# Recognition of ribosomal protein uS17 by a helical minibinder

The target was uS17, a protein of the small ribosomal subunit, from Candidatus Wolfebacteria. Its site was a stretch of lysine-rich strands and adjoining loops, with nonpolar side chains lying among the charges.

Target sequence: MENNKTIQRTLEGTVVSDKMHKTRVVAVTRQKKHPVYKKYFAVTKKYKAHDEENAYHTGDIVEIMQIRPMSRDKRWKIVKLLSKKQDITHGEKEPKNDTESEL

The starting binder had 78 residues and met the site with two helices: DEEEEEEEIKEFLIKIADILMKMMMKIQKIQDFVEQYEEYLEEQGLDEELEAIFQQLNKNWDALERLWDAVVELIEQQ

Computed backbone of the complex, before any changes:
């Protein structure tokens, strides 16, 4: 059992590409304050994250965890589905937030 | 005159912050471009090289972000 405590770096993001076998692109958005306008604006950084079962799809909100630093090749994997793509709920999914279904 | 010199320093720092942010956005554009060819490159057996490029771009982005944050802090001190 892997220890996911404070030394493990995790990020929350949205899957923006599911085209690759066992790999997803996850967009993580952060807020920055503009030094002149004093308004917050968003910056987005993309990560490649491993998805062994090809289970996550574009639009899903997921948690990614940085995996193994035995080499300097730092990789990420998706460890949790946080939210399914919500724009499909009108057609097939029931209105309640039931996320144990396959997607 | 001191007030004018502080405004000139602040304006200079703002230009640097803008340039740093533009560099970060260009890194994202490179990643978007590489992403368009992911399936093809995977078929060619280049997915590990692609992963390494993506990770190096993220390291460069992180370095630029740290510089941007530092410059913004200096701007706020003016």

All structures and binding effects described here came from computational prediction, not from laboratory measurement. Each mutant was made from the best design so far, the incumbent, and compared with it. Substitutions were always in the binder.

## E38→I and D69→W

The first mutant replaced two acids with nonpolar residues. E38, in helix 1, had touched target M20 and paired with target K48, while D69, in helix 2, had paired with target K32. The prediction was that this binder should bind far less avidly than the starting design. No reliable binding arrangement emerged, perhaps because two salt bridges to a basic surface had gone at once.

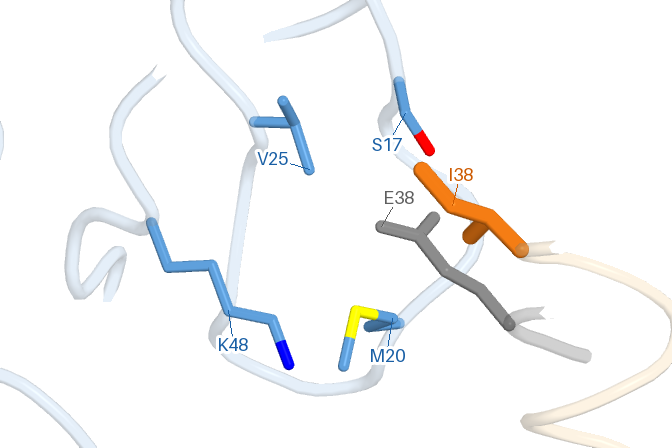
E38→I is shown near target S17, M20, V25 and K48, with the old side chain gray, the new one orange and the target's residues blue. In every panel, a dashed line is a polar contact in that particular model; the text follows the consensus of the predictions, so the two can differ.

## Q28→K and D69→I

Lysine replaced Q28, which had grazed target T44 from helix 1, and isoleucine replaced D69, the partner of target K32. In the model, the pair appeared to leave the binder far worse at binding. Its placement became uncertain. Adding a positive charge while removing a negative one probably suited the lysine-rich site poorly.

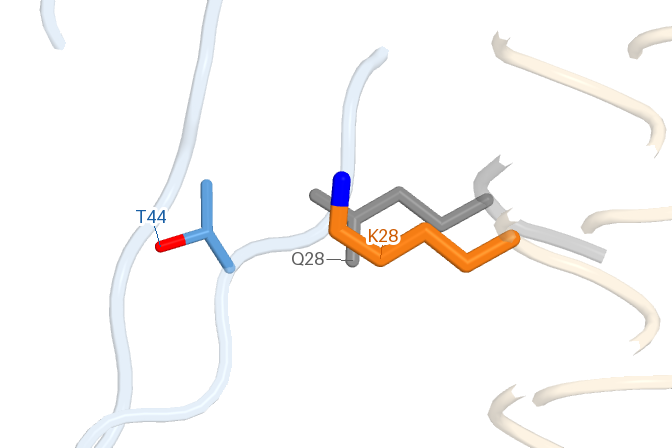
Q28→K is shown beside target T44.

## E35→V and F54→W

E35, in helix 1, had formed a salt bridge with target K46, and F54, in helix 2, had rested against target K46, Y47 and K48. With valine and tryptophan engineered in, the target was predicted to find the binder a tighter partner, and this mutant became the incumbent.

Both new side chains reached target V25, and W54 kept the phenylalanine's contacts. Binder Q28 and Q31 settled against target T44 and K46, respectively, while binder E38 traded its bridge to target K48 for a hydrogen bond to target S17. A broader nonpolar patch plausibly outweighed the lost ion pairs, although neither substitution was tested alone.

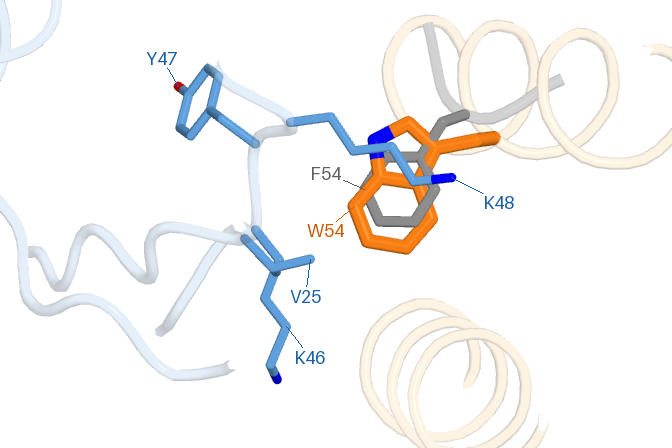
F54→W is shown with target V25, K46, Y47 and K48.

## V72→M and I75→A

Near the end of helix 2, V72 and I75 had both leaned on target P35. In the variant with methionine and alanine there, the binder's modelled hold was weaker. M72 still met the proline, but A75 made no lasting contact, and binder E38 switched from target S17 back to K48. Alanine may have been too short, or flexible methionine a poorer fit than compact valine.

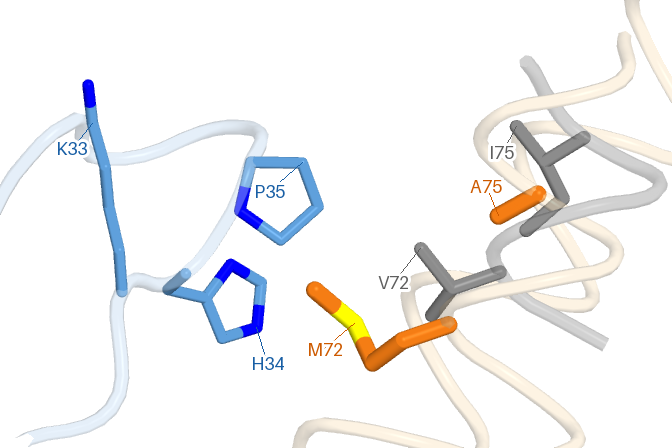
V72→M and I75→A are shown with target K33, H34 and P35.

## Q28→S and W61→F

Both substitutions made side chains smaller. Q28 had hydrogen-bonded to the backbone of target T44, and W61, in helix 2, had covered target V43, T44 and K45. The mutant was expected to bind about as avidly as the incumbent and was not kept.

S28 retained the backbone bond and added hydrogen bonds to target K46, while F61 covered the same residues as tryptophan. Elsewhere, binder D18 gained a bond to target H34 and binder N58 lost one to target K46. Gains and losses may have cancelled.

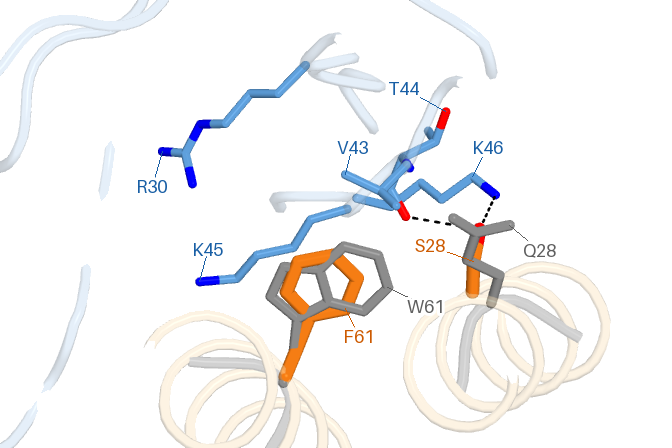
W61→F and Q28→S are shown with target R30 and V43 to K46.

## Q55→R and E65→P

In helix 2, arginine replaced Q55, which had skimmed the target's R72 to R75 segment, and proline replaced E65, which had bridged target R30 and K32. The model suggested a binder left much worse at binding. R55 only brushed target D73, and P65 only brushed target K32. The lost salt bridges, proline's tendency to disrupt helices and an added cation near basic residues could all have contributed.

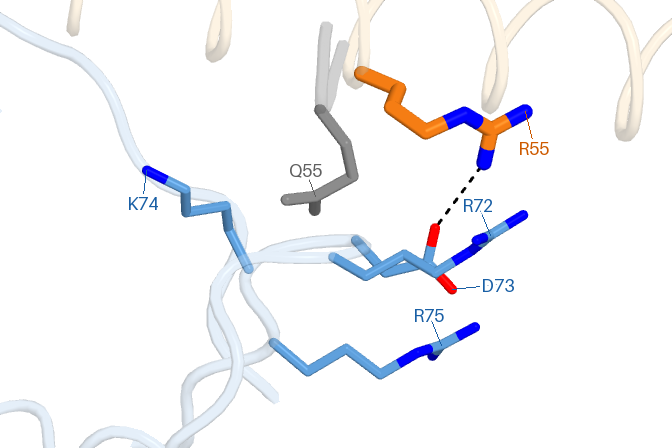
Q55→R is shown beside target R72, D73, K74 and R75.

## V35→F and D69→I

V35 had sat against target V25, and D69 had paired with target K32. Given phenylalanine and isoleucine at these positions, the binder was predicted to be a far looser partner. It could not be placed with confidence. The ring may have crowded the valine's niche, but loss of the acid at 69 was a feature shared with two earlier steep declines.

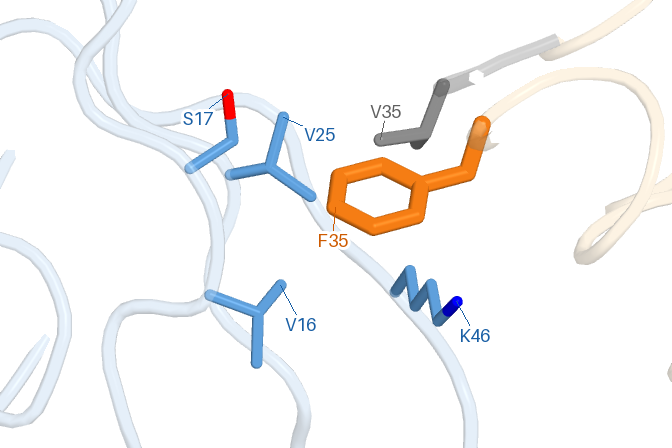
V35→F is shown with target V16, S17, V25 and K46.

## Q55→E and V72→M

Glutamate replaced Q55, at the fringe of target R72 to R75, and methionine replaced V72 on target P35. In this variant, the computed hold on the target was weaker. E55 grazed target R75 without forming a salt bridge, and M72 stayed on the proline. Other contacts shifted, and binder N58 lost its bond to the backbone of target K46, but no clear cause stood out.

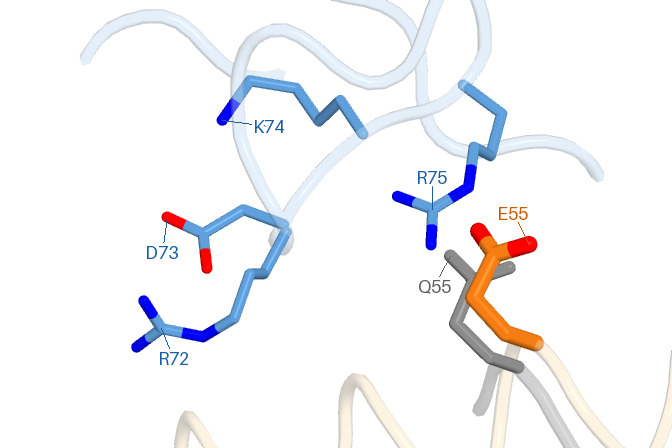
Q55→E is shown beside target R72, D73, K74 and R75.

## Q31→A and W68→E

Alanine replaced Q31, which had hydrogen-bonded to the backbone of target K46, and glutamate replaced W68, which had lain against target K32 and F41 from helix 2. This binder was expected to bind far less avidly than the incumbent. No dependable complex emerged. An extra acid, however suitable in charge, probably could not make up for a broad aromatic face and a hydrogen bond.

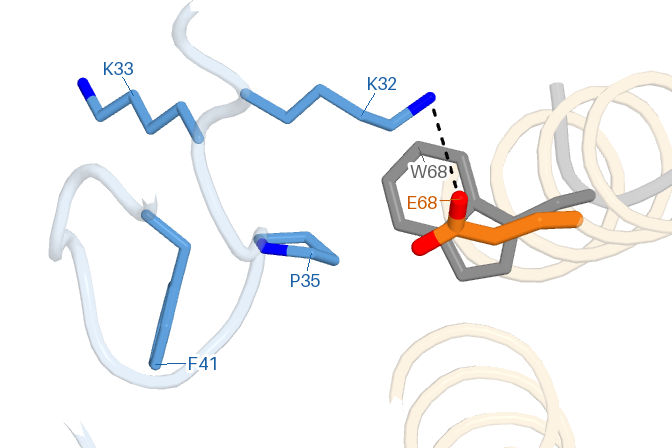
W68→E is shown with target K32, K33, P35 and F41.

## Q28→R and E38→D

Q28, bonded to the backbone of target T44, became arginine, and E38, which had engaged target S17 and M20, became aspartate. In the model, the binder appeared no better or worse at binding, so the incumbent stayed. D38 preserved both contacts, suggesting that a shorter acid sufficed. R28 turned to target N97, and a new hydrogen bond from binder W54 to the backbone of target K46 may have offset the one lost.

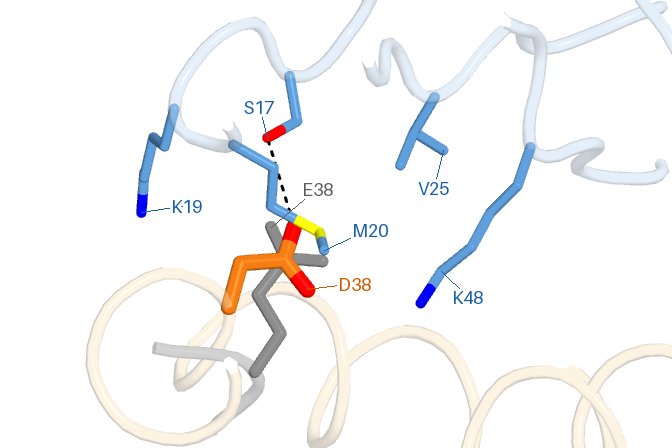
E38→D is shown with target S17, K19, M20, V25 and K48.

## Q31→L and E65→R

Q31 had bonded to the backbone of target K46, and E65 had paired with target R30 and K32. With leucine and arginine built in, the target was predicted to find the binder a much looser partner. The new contacts could not be assigned reliably. Leucine's side chain cannot hydrogen-bond, and arginine presumably faced repulsion from the two cations that glutamate had attracted.

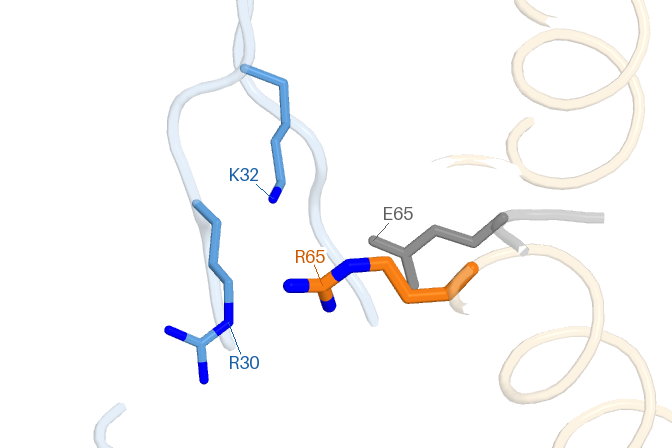
E65→R is shown with target R30 and K32.

## E38→R and E48→Y

Arginine replaced E38, next to target S17 and M20, and tyrosine replaced E48, a helix 2 residue with no persistent target contact. This variant's predicted hold was far weaker. R38 still touched target M20 but lost the bond to S17, and binder E42 slipped off target M20. Y48 remained unengaged. Making the binder less negative likely reduced its attraction to the basic site.

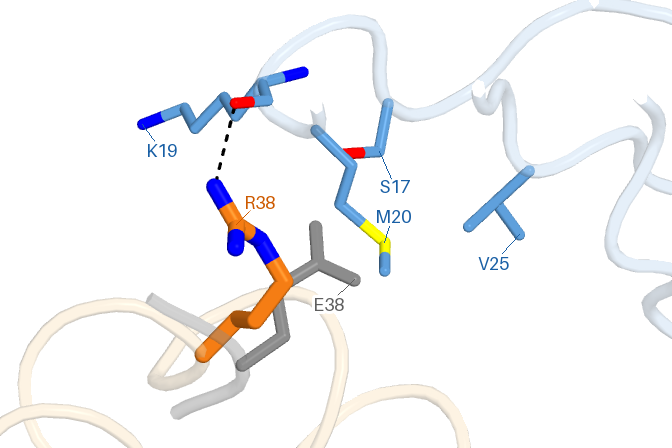
E38→R is shown with target S17, K19, M20 and V25.

## E51→D and Q55→M

In helix 2, E51 had paired with target K48 and touched target D73, while Q55 had lightly met target R72 to R75. With aspartate and methionine in their places, the binder was expected to bind about as avidly as the incumbent, which was retained. D51 kept the salt bridge and M55 took over the contact with D73, so the pair apparently did much the same work as before.

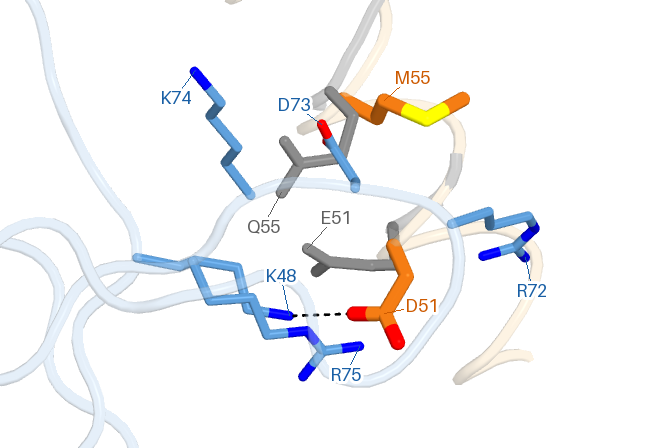
E51→D and Q55→M are shown with target K48 and R72 to R75.

## E48→T and E65→S

Threonine replaced the unengaged E48, and serine replaced E65, the counterion to target R30 and K32. In the model, these substitutions appeared to leave the binder worse at binding. T48 found no regular partner, and S65 hydrogen-bonded to target K32. A neutral hydroxyl was probably only a partial replacement for a carboxylate between two positive charges.

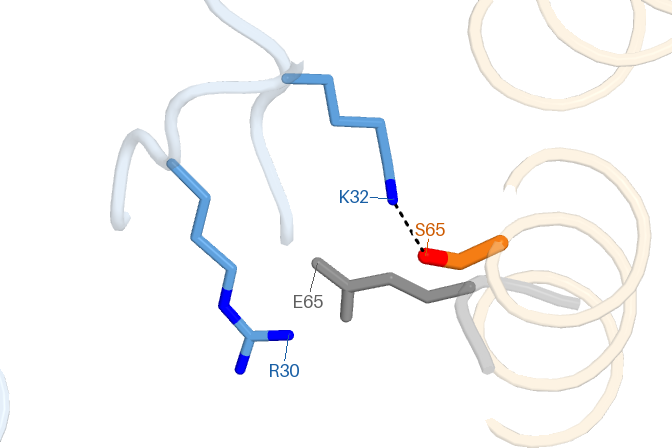
E65→S is shown with target R30 and K32.

## N58→G and W61→F

N58, in helix 2, had touched target K45 and bonded to the backbone of target K46. One turn along, W61 had covered target V43 to K45. With glycine and phenylalanine introduced, the target was predicted to find the binder a tighter partner, and this mutant became the incumbent.

The backbone of G58 hydrogen-bonded to target K45, and F61 kept the tryptophan's contacts. Binder D18 gained a bond to target H34, binder M24 replaced M21 on target V43, and binder W54 left target V25. Smaller side chains may have let the helix seat more closely, despite glycine's usual cost to helix stability. W61→F had made little difference alongside Q28→S, which hinted at a role for glycine without isolating it.

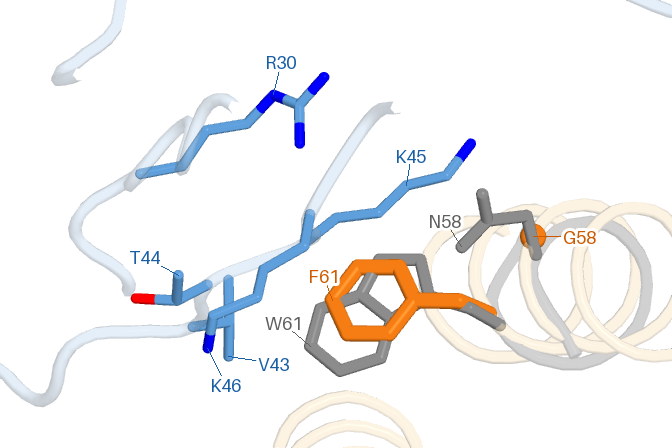
W61→F and N58→G are shown with target R30 and V43 to K46.

## W54→I and E65→Y

Isoleucine replaced W54, which had spanned target K46, Y47 and K48, and tyrosine replaced E65, the partner of target R30 and K32. The variant's computed hold was far weaker than the new incumbent's. No trustworthy orientation was found. Isoleucine likely covered less of the strand than the indole had, and tyrosine offered the cations no opposing charge.

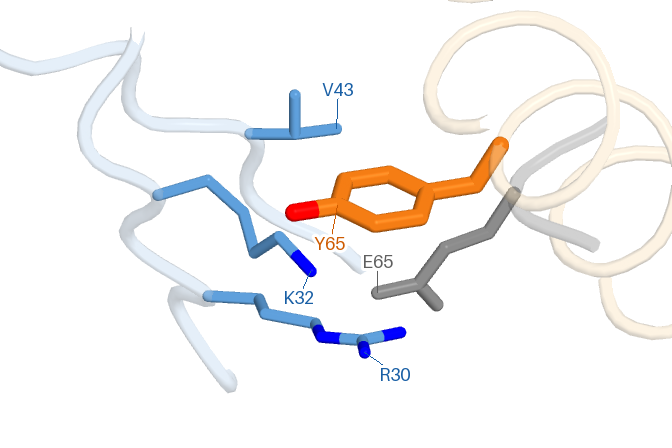
E65→Y is shown with target R30, K32 and V43.

## Q55→N and V72→M

In this incumbent, Q55 had rested on target D73 and bonded to the backbone of target K74, while V72 still met target P35. With asparagine and methionine there, the binder was expected to bind less avidly. N55 lost both contacts, plausibly for lack of reach, and the bonds to target H34 and S17 also disappeared. M72 stayed on P35, yet all three mutants carrying it had declined, so it may have shared the blame.

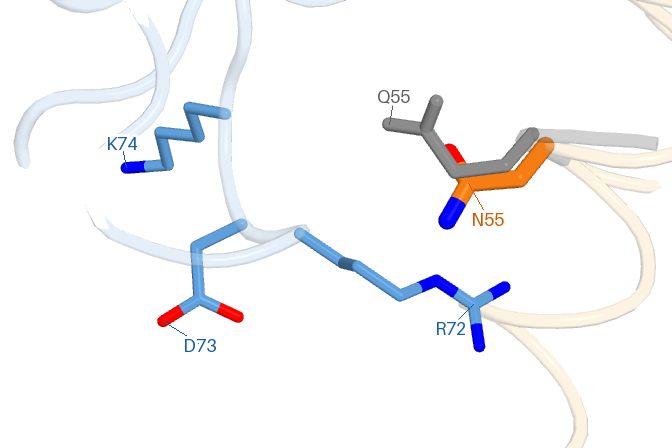
Q55→N is shown beside target R72, D73 and K74.

## E38→W and E65→R

Tryptophan replaced E38, which had bonded to target S17 and touched target K19 and M20, and arginine replaced E65 opposite target R30 and K32. In the model, the binder appeared far worse at binding. Its position was unresolved. Charge reversal at 65 and a bulky ring in place of the acid at 38 were both plausible causes.

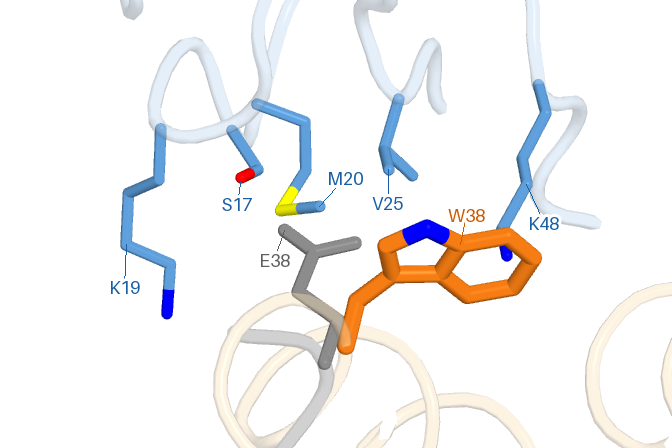
E38→W is shown overlaid on the incumbent's pose, with target S17, K19, M20, V25 and K48.

## E35→V, F54→W, N58→G and W61→F together

The best design carried these four substitutions. It was predicted to bind far better than the starting design, and its interface was modelled with confidence.

Final sequence: DEEEEEEEIKEFLIKIADILMKMMMKIQKIQDFVVQYEEYLEEQGLDEELEAIWQQLGKNFDALERLWDAVVELIEQQ

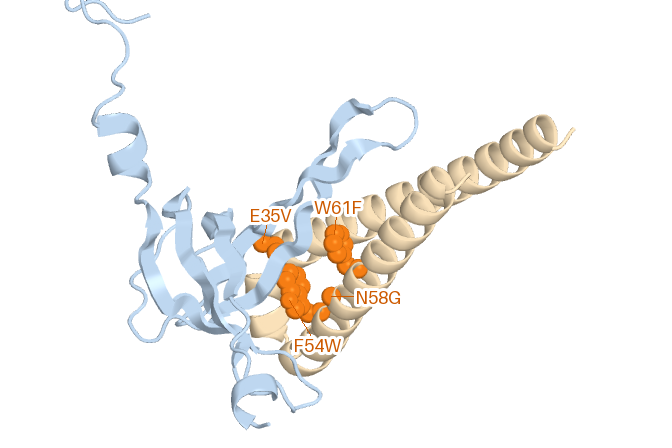
The whole final complex is shown with the target pale blue, the binder pale orange and the side chains that differ from the start as orange spheres.

The predictions favored a nonpolar center bordered by acids. Binder W54 and F61 covered the target strand from V43 to K48, with glycine between them at 58. Binder V35 met target V25, binder W68 lay across target K32, P35 and F41, and binder V72 and I75 rested on target P35. The binder's methionines at 21, 24 and 25, never varied, covered target F41 and V43.

Among polar groups, the predictions favored acids at binder 65, facing target R30 and K32, at 69, facing target K32, and at 38, where either glutamate or aspartate reached target S17. Binder D32 and D62, also unvaried, paired with target K46 and K45. Binder glutamines at 28, 31 and 55 bonded to the target's backbone, although 28 tolerated serine or arginine and 55 tolerated methionine in the pairs tried.

The predictions disfavored every mutant that removed the acid at binder 38, 65 or 69, gave up the aromatic ring at 54 or 68, replaced Q31, enlarged V35 or V72, or shortened I75. Because substitutions came in pairs, the patterns that recurred were the firmest guide, above all the preference for keeping acids opposite the target's R30 and K32.